# Mutations in a minibinder designed against a formylglycine-generating enzyme family protein

The target is a formylglycine-generating enzyme family protein from Lentisphaerota.

Target sequence: MTLESSEFSQQIIKRDLLNLEYCYIPQGRFMRGPNRQPEIIQAPFYIGRFPVTKDLFLRFIADTNYDYSPLHRKIMDKLAPEPECPATPVSWWDAKYFIRWLRQVTGEYYSLPMEIEWEMAARGPNGIRYPWGEREPTDLHACLSLTKLRECTDVVGTHPLGNSPFGCADMAGNVWEWCLDQIDEENEIHVLRGGSAQDGPESCTTFSRTFSSPPTLRVNFAGFRVIYLPGQMFEQYCQAYAH

Starting binder sequence: KKKLSKEEKLKLAKELYKEPFEQFEQNKKWIEEDAADEDADDEEKEENKEAMKELKKEYSDAQEFIEDFKNK

A model of the two together, with the target as the first chain:
């Protein structure tokens, strides 16, 4: 049986007040982790269609005079040569301050994804290995160590066979993506998902949990995408997680 | 639902942690290349000096964290 993405999951692209694009992720059951354990997404949400781009992150810096050091500004231009490349290197805290700015500019609610939310967005409900299914990656799927043409990231959304079942681009490769979750509260270690341009296929599966880092480190090839909860969706989300 | 003990959480965090030494070496190389550019203006030269100073501090801070974290 052959299913087109529009028939299988009907990609819903919503735009916020800045015209940034988001994919709808429904609540419901999915198969999580390497063992496909049943889990439940408790409320629907939107997730960024792309990682946050360099040009958007630089707008945040300009609007707020955010202290993004000379070192990391130079490294960013090496890792993300085009404005539409993912913003990297960013720390978990850089992402949180960007999200605070985004909330202020739009008046709407955003957050980093929880790891479970990131995995559902990348995987869909059926426990597939890569966002596009079971085939090993090619350069049309993802920016990885073996598929990249350059020693840096790619412009977001330029791997047309690599989209997740919900239409999210670059959830395998390009940049590792910070999640909200802490693994160890005492050491404040946070999870990154998805692999990067420096990594092989084993790091880029939908279920791979192969990277964690302290929240203050600006990690080369680490970026992020956001979840978006407009209007009544925010209230639904809060109620689902209140008890 | 499975609940991980503190020891199990720490073990998992250590398994997933990647040391930053490779990125430090790459960043140093890029900054040294920029610093060697004889065509850089005075502002760029000052930015390169500050970047190198920050890199040394970032590396030192990372080494301190790694030593503490590994010894828990």
């Amino acid at each position: 049986m052959t299913l087109e993405s529009s028939e299988f999951s009907q990609q819903i692209i919503k735009r916020d007040l800045l015209n940034l694009e988001y994919c709808y992720i429904p609540q419901g059951r999915f198969m999580r982790g390497p063992n496909r354990q049943p889990e439940i997404i408790q409320a629907p949400f939107y997730i960024g269609r792309f990682p946050v781009t360099k040009d958007l992150f630089l707008r945040f810096i300009a609007d707020t005079n955010y202290d993004y050091s000379p070192l990391h500004r130079k490294i960013m231009d090496k890792l993300a040569p085009e404005p539409e490349c993912p913003a990297t290197p960013v720390s978990w805290w850089d992402a949180k301050y960007f999200i605070r700015w985004l909330r202020q500019v739009t008046g709407e609610y955003y957050s980093l994804p929880m790891e479970i939310e990131w995995e559902m967005a990348a995987r869909g409900p059926n426990g597939i290995r890569y966002p596009w299914g079971e085939r090993e990656p090619t350069d049309l799927h993802a920016c990885l160590s073996l598929t990249k043409l350059r020693e840096c990231t790619d412009v977001v959304g330029t791997h047309p066979l690599g989209n997740s079942p919900f239409g999210c681009a670059d959830m395998a490769g390009n940049v590792w993506e910070w999640c909200l979750d802490q693994i160890d509260e005492e050491n404040e270690i946070h999870v990154l998902r998805g692999g990067s341009a420096q990594d092989g296929p084993e790091s880029c599966t939908t279920f791979s949990r192969t990277f964690s880092s302290p929240p203050t480190l600006r990690v080369n090839f680490a970026g992020f995408r956001v979840i978006y909860l407009p209007g009544q969706m925010f209230e639904q989300y809060c109620q689902a997680y209140a008890h | 639902k499975k609940k991980l003990s503190k020891e199990e959480k720490l073990k998992l965090a250590k398994e997933l942690y990647k040391e930053p030494f490779e990125q430090f070496e790459q960043n140093k190389k890029w900054i040294e290349e920029d610093a060697a550019d004889e065509d850089a203006d005075d502002e760029e030269k000052e930015e390169n000096k500050e970047a190198m100073k920050e890199l040394k501090k970032e590396y030192s801070d990372a080494q301190e964290f790694i030593e503490d974290f590994k010894n828990k």

All structures and binding outcomes described here are computational predictions rather than measurements.

## 1. Binder positions 1, 51 and 62

Mutating Lys1 to Arg, Ala51 to Met and Ala62 to Tyr is predicted to improve binding over the starting design. In the N-terminal loop, Arg1 gains a hydrogen bond to the backbone of target Ile183, although it lies near the like-charged target Arg209. On helix 2, Met51 adds target Pro70 and Lys74 to alanine's contact with Leu71, and Tyr62 reaches target Pro214 and Leu217. The longer side chains plausibly cover more nonpolar surface, but their contributions cannot be separated. This mutant becomes the current lead.

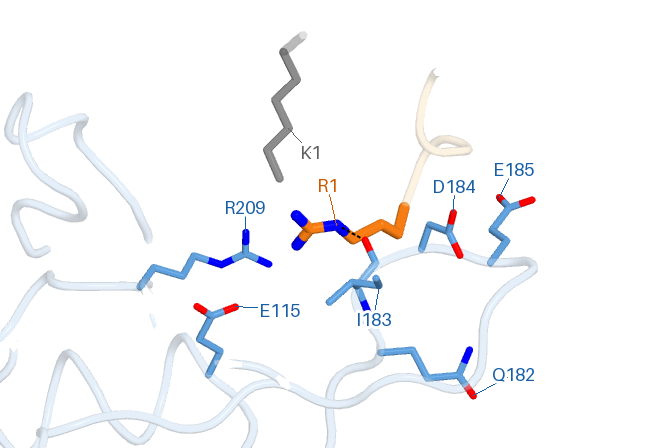
Lys1 to Arg near target Ile183, Asp184 and Arg209, with the old binder overlaid on the new pose (old side chain gray, new orange, target residues blue). In every panel, a dashed line is a polar contact in that particular model; the text counts only contacts that most of the models share.

## 2. Binder positions 4, 27 and 34

Leu4 to Asn, Asn27 to Tyr and Asp34 to Tyr are together expected to reduce affinity sharply, and no reliable pose emerges. In the current lead, Leu4 rests against target Asp184, while on helix 1 Asn27 hydrogen-bonds to target Asn220 and Asp34 pairs with target Lys74. Bulky rings may be poor substitutes for these two compact polar groups.

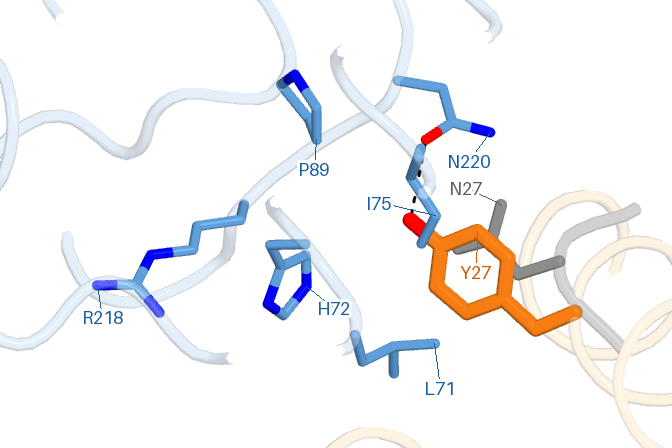
Asn27 to Tyr, with target Ile75, Arg218 and Asn220.

## 3. Binder positions 19, 27, 54 and 55

With Glu19 to Asp, Asn27 to Pro, Glu54 to His and Leu55 to Phe, predicted binding is greatly reduced. The binder cannot be placed with confidence. The original Glu19 touches target Phe211, Glu54 hydrogen-bonds to target Ser69, and both Glu54 and Leu55 lie against target Leu71. Proline removes the Asn27 amide and could also distort helix 1.

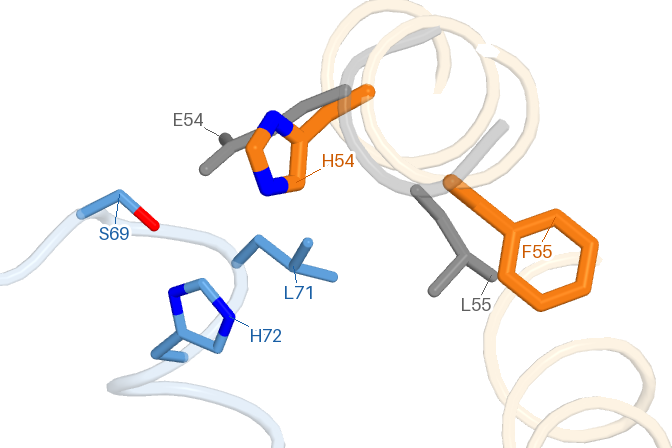
Glu54 to His and Leu55 to Phe, overlaid on the earlier pose beside target Ser69, Leu71 and His72.

## 4. Binder positions 9, 12 and 58

The combination of Lys9 to His, Leu12 to Val and Glu58 to Thr is predicted to impair binding. Val12 makes firmer contact than leucine with target Ile183 and Ile189, while His9 has no lasting partner. Thr58 loses glutamate's hydrogen bond to target His72, probably because it is too short, and the binder's N-terminal loop loses contacts with target Asp184.

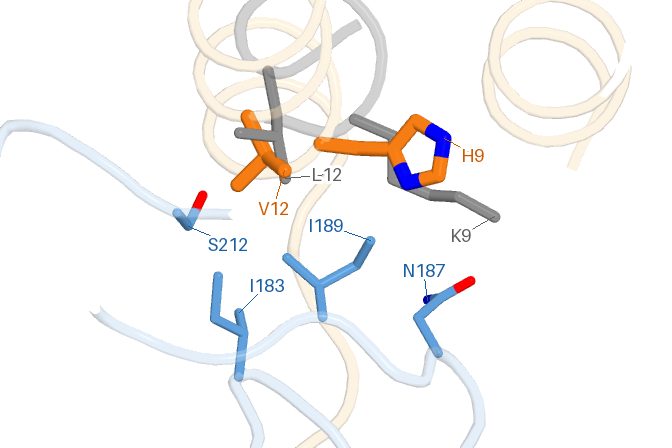
Leu12 to Val and Lys9 to His, with target Ile183, Asn187 and Ile189.

## 5. Binder positions 1, 3, 4 and 48

Predicted binding is reduced by Arg1 to Val, Lys3 to Ile, Leu4 to Glu and Asn48 to Gln. The three loop residues lose their contacts with target Ile183, Asp184 and Glu186, Gln48 makes none, and the pose shifts. Removing two positive charges and adding a negative one probably suits this acidic target loop poorly, even though binder Lys6 gains a salt bridge to Glu186.

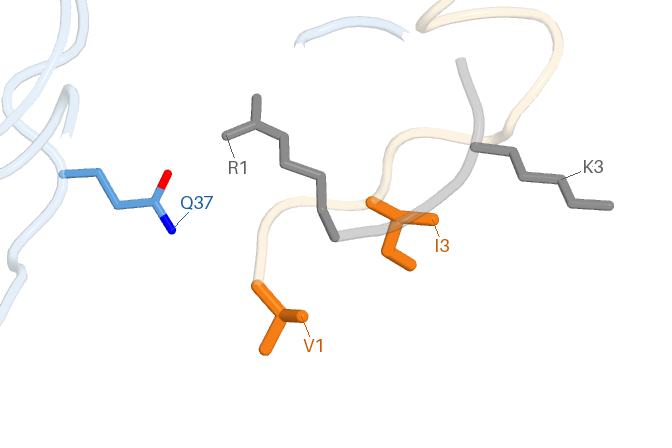
Arg1 to Val and Lys3 to Ile, with target Gln37 and the old binder overlaid on the new pose.

## 6. Binder positions 27, 54 and 58

Changing Asn27 to Lys, Glu54 to Arg and Glu58 to Asp is expected to reduce affinity severely. No dependable pose is found. The original residues hydrogen-bond to target Asn220, Ser69 and His72, respectively. Arginine cannot accept a hydrogen bond through its side chain as glutamate does, and aspartate has less reach, so several polar contacts may fail at once.

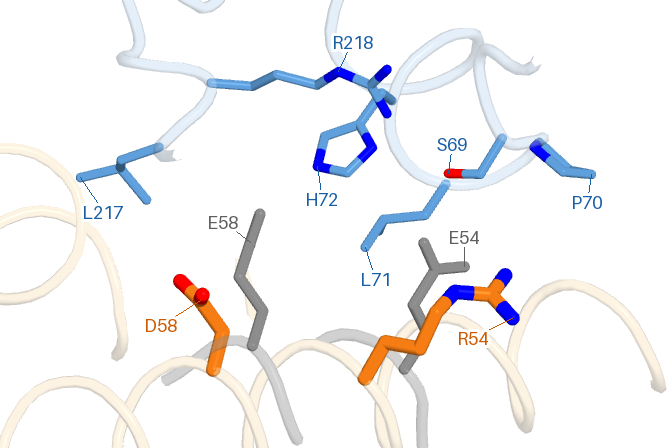
Glu54 to Arg and Glu58 to Asp, overlaid on the earlier pose near target Ser69, Leu71 and His72.

## 7. Binder positions 2, 34 and 58

Lys2 to Arg, Asp34 to Gly and Glu58 to Ala are predicted to impair binding substantially. None of the new residues holds a stable contact. Gly34 gives up the salt bridge to target Lys74 and may loosen its helix, while Ala58 reaches neither target His72 nor Leu217. Binder Arg1 also slips off target Ile183 and Asp184.

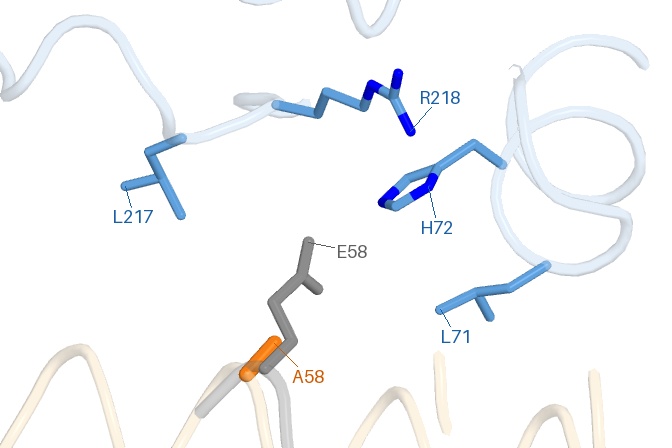
Glu58 to Ala, with target His72 and Leu217.

## 8. Binder positions 2, 16 and 54

A mutant carrying Lys2 to Glu, Leu16 to Met and Glu54 to Gln is expected to have reduced affinity. Gln54 retains the contacts with target Ser69 and Leu71, and Met16, on helix 1, settles against target Ile189. Glu2 brings negative charge near target Asp184 and Glu185, which may be unfavorable, and binder Arg1 no longer packs against target Ile183.

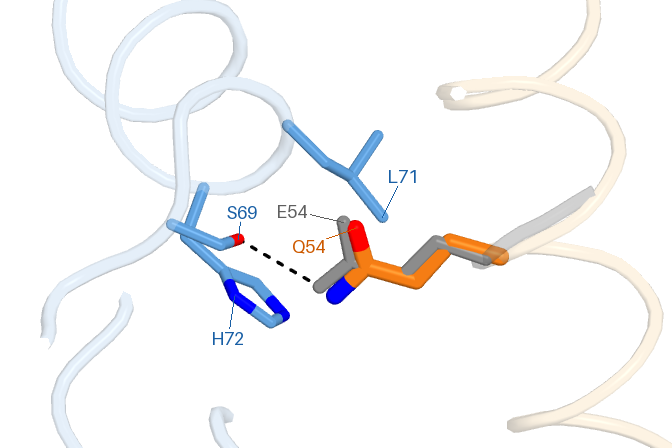
Glu54 to Gln, with target Ser69, Leu71 and His72.

## 9. Binder positions 12, 16, 62 and 69

Predicted binding is reduced when Leu12 to Asn, Leu16 to Met, Tyr62 to Phe and Phe69 to Leu are combined. Phe62 preserves the packing against target Pro214 and Leu217, but the smaller Leu69 loses target Ile189. Asn12 drops leucine's light contacts, and Met16 only grazes the target. Thinner nonpolar coverage around Ile189 is one possible cause.

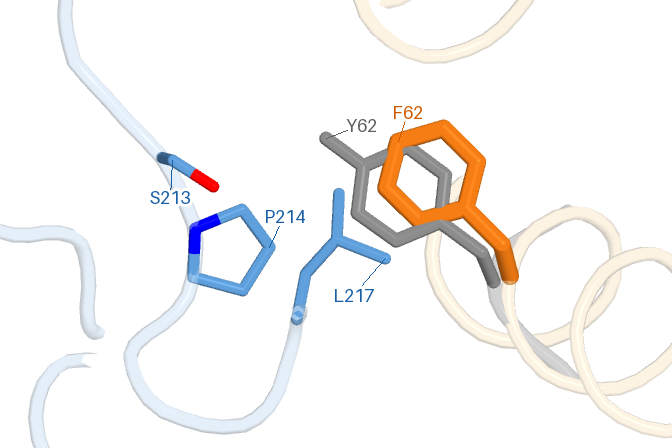
Tyr62 to Phe, with target Pro214 and Leu217.

## 10. Binder positions 1, 54 and 70

Together, Arg1 to Lys, Glu54 to Gln and Lys70 to Ala are predicted to impair binding. Lys1 loses arginine's contacts with target Ile183 and Asp184, and this time Gln54 lacks the hydrogen bond to target Ser69. Binder position 70 has no stable contact before or after, so the other two mutations are the likelier causes.

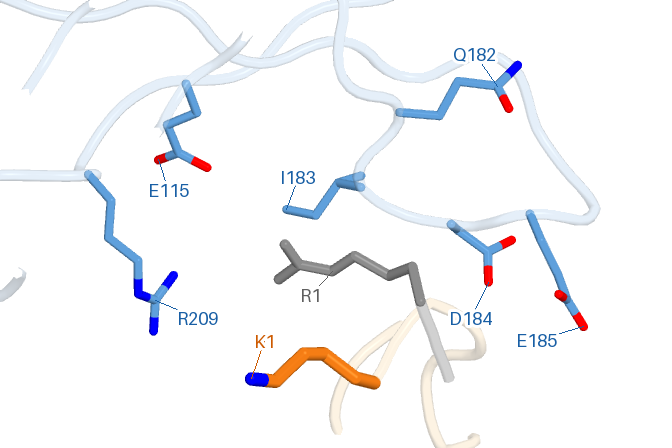
Arg1 to Lys, with target Ile183, Asp184 and Glu185.

## 11. Binder positions 3, 55, 58 and 65

Lys3 to Phe, Leu55 to Phe, Glu58 to Leu and Phe65 to Met greatly reduce predicted binding and leave the pose uncertain. Leucine cannot reproduce the hydrogen bond from Glu58 to target His72, and Phe55 may crowd target Leu71. The mutant also removes a positive charge beside target Glu186 and the helix 2 ring that covers target Ile189 and Pro214.

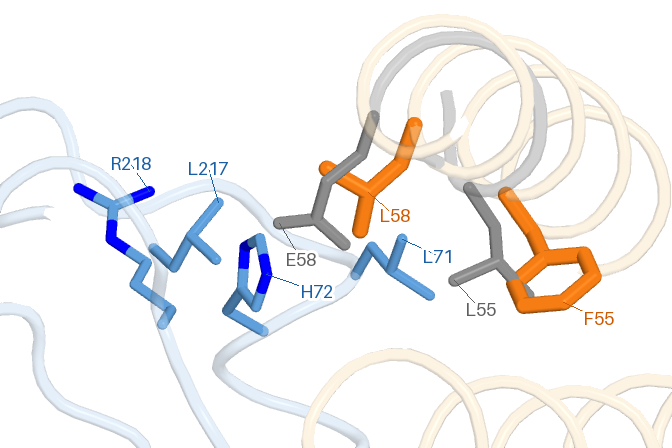
Glu58 to Leu and Leu55 to Phe, with target Leu71, His72 and Leu217.

## 12. Binder positions 1, 19 and 23

Mutating Arg1 to Glu, Glu19 to Val and Gln23 to Pro is expected to reduce affinity. Val19 keeps target Phe211 and adds Val219, but Glu1 sits near the like-charged target Glu185. Pro23, within helix 1, loses glutamine's hydrogen bonding to the backbone of target Arg218 and Asn220. These polar penalties may outweigh the added packing.

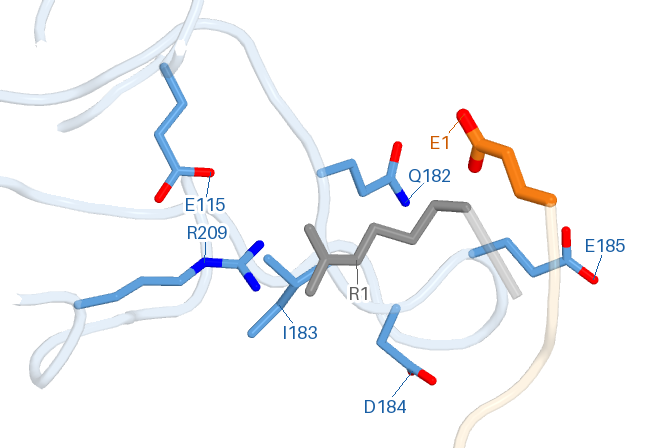
Arg1 to Glu, with target Ile183, Asp184 and Glu185.

## 13. Binder positions 2, 20, 30 and 51

Lys2 to Tyr, Pro20 to Trp, Trp30 to Phe and Met51 to Asp are together expected to enhance affinity. On helix 1, Phe30 adds target Ile75 to tryptophan's contacts with Lys78 and Leu79, and Trp20 touches target Leu217 as proline did. Tyr2 only brushes the target. Asp51 and binder Glu47 form salt bridges to target Lys74, while binder Asp34 loses its own. A closer fit and charge pairing along this target helix could both contribute. This mutant becomes the current lead.

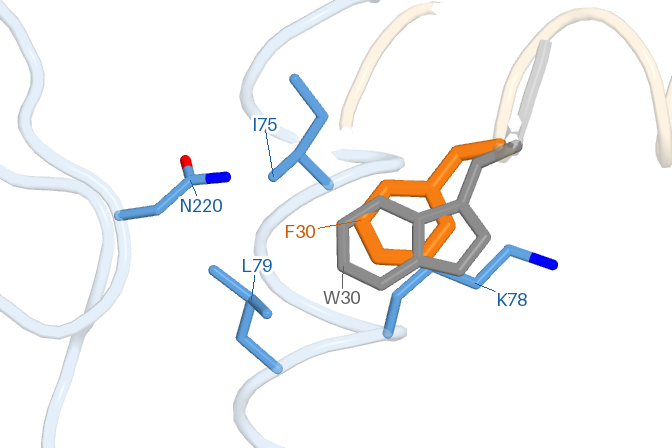
Trp30 to Phe, with target Ile75, Lys78 and Leu79.

## 14. Binder positions 16, 27, 33 and 65

With Leu16 to Met, Asn27 to Asp, Glu33 to Asp and Phe65 to Tyr, predicted binding is sharply reduced. Asp27 keeps the hydrogen bond to target Asn220, Met16 meets target Ile189, and Tyr65 adds a hydrogen bond to the backbone of target Glu188. However, helix 1 loses the links from Gln26 to target Asn220, Phe30 to target Leu79 and Asp34 to target Lys78, and Asp33 has no partner. A charge at position 27 may be costly, but the contacts do not fully explain so large a drop.

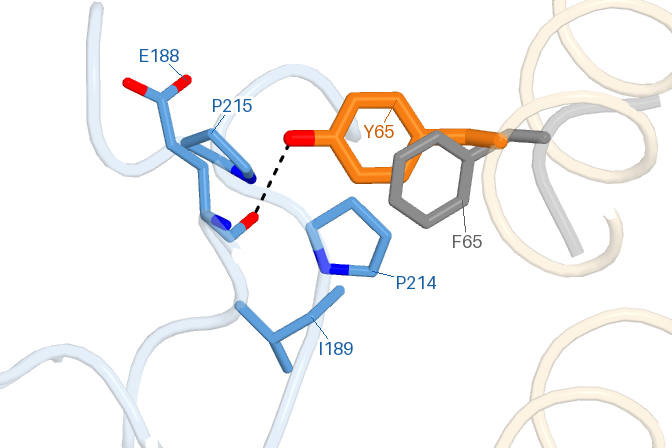
Phe65 to Tyr, with target Glu188, Ile189 and Pro214.

## 15. Binder positions 16, 20 and 65

The set Leu16 to Tyr, Trp20 to Ala and Phe65 to Trp is predicted to improve binding. Tyr16 replaces glancing contacts with packing and a hydrogen bond at target Ser212. Trp65 presents a larger ring to target Ile189 and Pro214, and binder Glu33 gains a salt bridge to target Lys78. Ala20 no longer touches target Leu217, suggesting that this contact is dispensable. This mutant becomes the current lead.

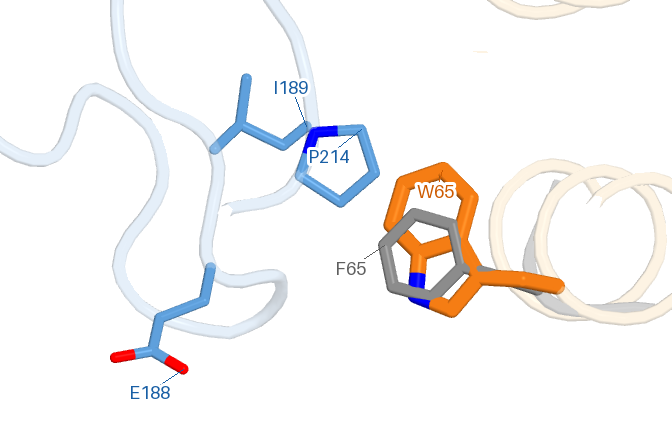
Phe65 to Trp, with target Glu188, Ile189 and Pro214.

## 16. Binder positions 1, 2, 9 and 19

Predicted binding is essentially unchanged by Arg1 to Lys, Tyr2 to Lys, Lys9 to Arg and Glu19 to Gln. Lys1 only skims target Glu185 and Arg9 has no stable partner. Lys2 keeps the backbone hydrogen bond to Glu185, which needs no particular side chain, and Gln19 still touches target Phe211. These positions appear to tolerate some variation, and the current lead is retained.

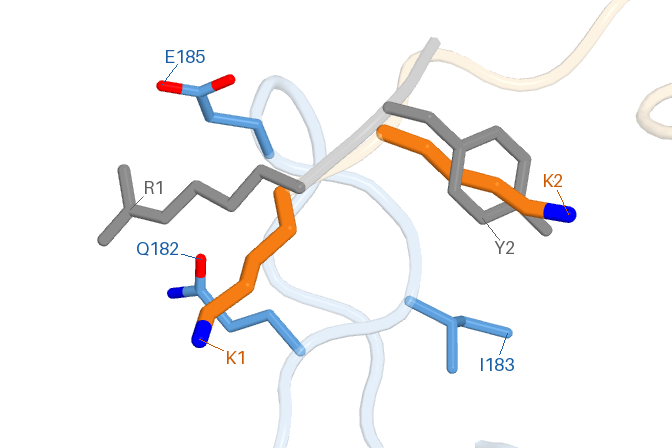
Tyr2 to Lys and Arg1 to Lys, with target Ile183 and Glu185.

## 17. Binder positions 1, 27 and 54

Combining Arg1 to Lys, Asn27 to Tyr and Glu54 to Met is predicted to impair binding severely. Tyr27 trades the hydrogen bond to target Asn220 for one to the backbone of target Arg218. Met54 cannot keep the bond to target Ser69, and binder Leu55 leaves target Leu71. Lys1 still touches target Glu185 and is tolerated in mutant 16, which points toward positions 27 and 54.

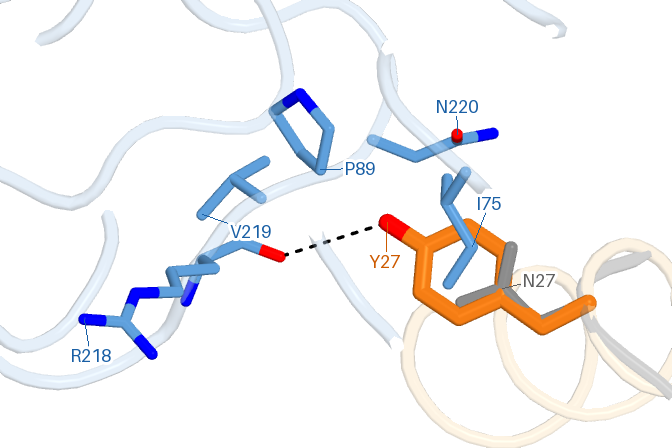
Asn27 to Tyr, with target Ile75, Arg218 and Asn220.

## 18. Binder positions 3, 9, 16 and 51

Lys3 to Arg, Lys9 to Arg, Tyr16 to Leu and Asp51 to Met leave predicted binding about the same. Arg3 preserves the salt bridge to target Glu186, and Arg9 adds one to target Asp184. Leu16 loses the hydrogen bond to target Ser212, while Met51 exchanges the salt bridge with target Lys74 for packing against it and Pro70. Gains and losses may cancel, and the current lead is retained.

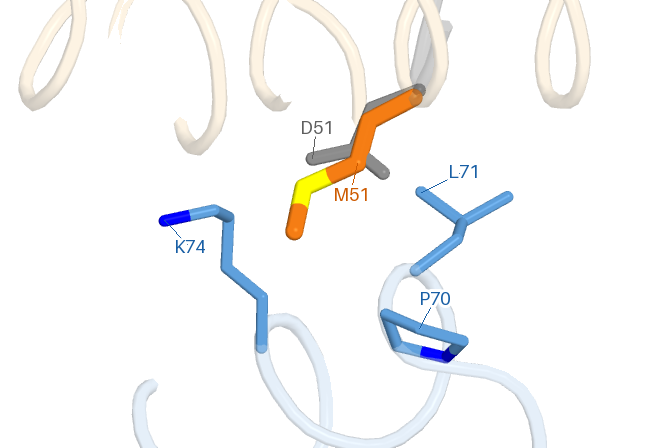
Asp51 to Met, with target Pro70, Leu71 and Lys74.

## Final design and what the predictions favor

Mutant 15 is the best design overall, with a confidently modelled interface and much better predicted binding than the start. It carries Lys1 to Arg, Lys2 to Tyr, Leu16 to Tyr, Pro20 to Ala, Trp30 to Phe, Ala51 to Asp, Ala62 to Tyr and Phe65 to Trp.

Final binder sequence: RYKLSKEEKLKLAKEYYKEAFEQFEQNKKFIEEDAADEDADDEEKEENKEDMKELKKEYSDYQEWIEDFKNK

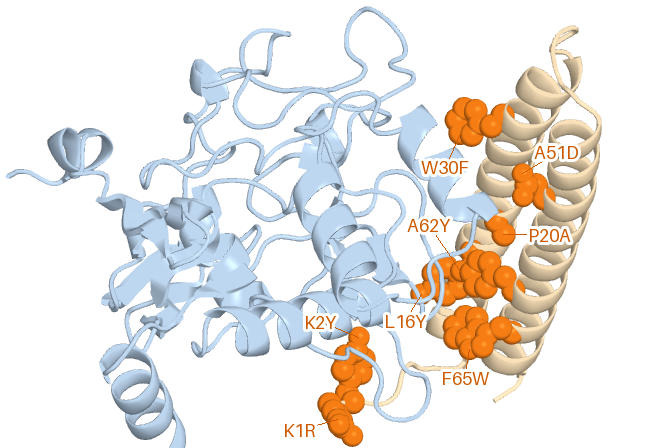
The final complex, with the target pale blue, the binder pale orange and side chains that differ from the start as orange spheres.

Because every mutant combines several mutations, preferences at single positions are inferences. The predictions most consistently favor keeping binder Asn27, Glu54 and Glu58, which hydrogen-bond to target Asn220, Ser69 and His72. Every mutant altering one of them has reduced predicted binding, even when the substitution is conservative. Binder Gln23 and Gln26 add polar contacts around Asn220.

Along the target helix bearing Leu71 to Leu79, the predictions favor Phe30 and Leu55 for packing, and acidic residues at binder positions 33 and 34 for target Lys78. Position 51 accommodates either Asp or Met beside target Lys74. Aromatic rings at binder positions 62, 65 and 69 suit the nonpolar patch of target Ile189, Pro214 and Leu217, although Tyr65 appears only in a poorly faring mutant. Tyr16 can pair with target Ser212, and Arg or Lys at positions 1 and 3 complements the acidic target loop from Asp184 to Glu186.

The predictions disfavor acidic residues in the binder's N-terminal loop, proline at positions 23 or 27, Phe at 55, loss of the Asp34 charge, and any change of length or chemistry at 27, 54 and 58.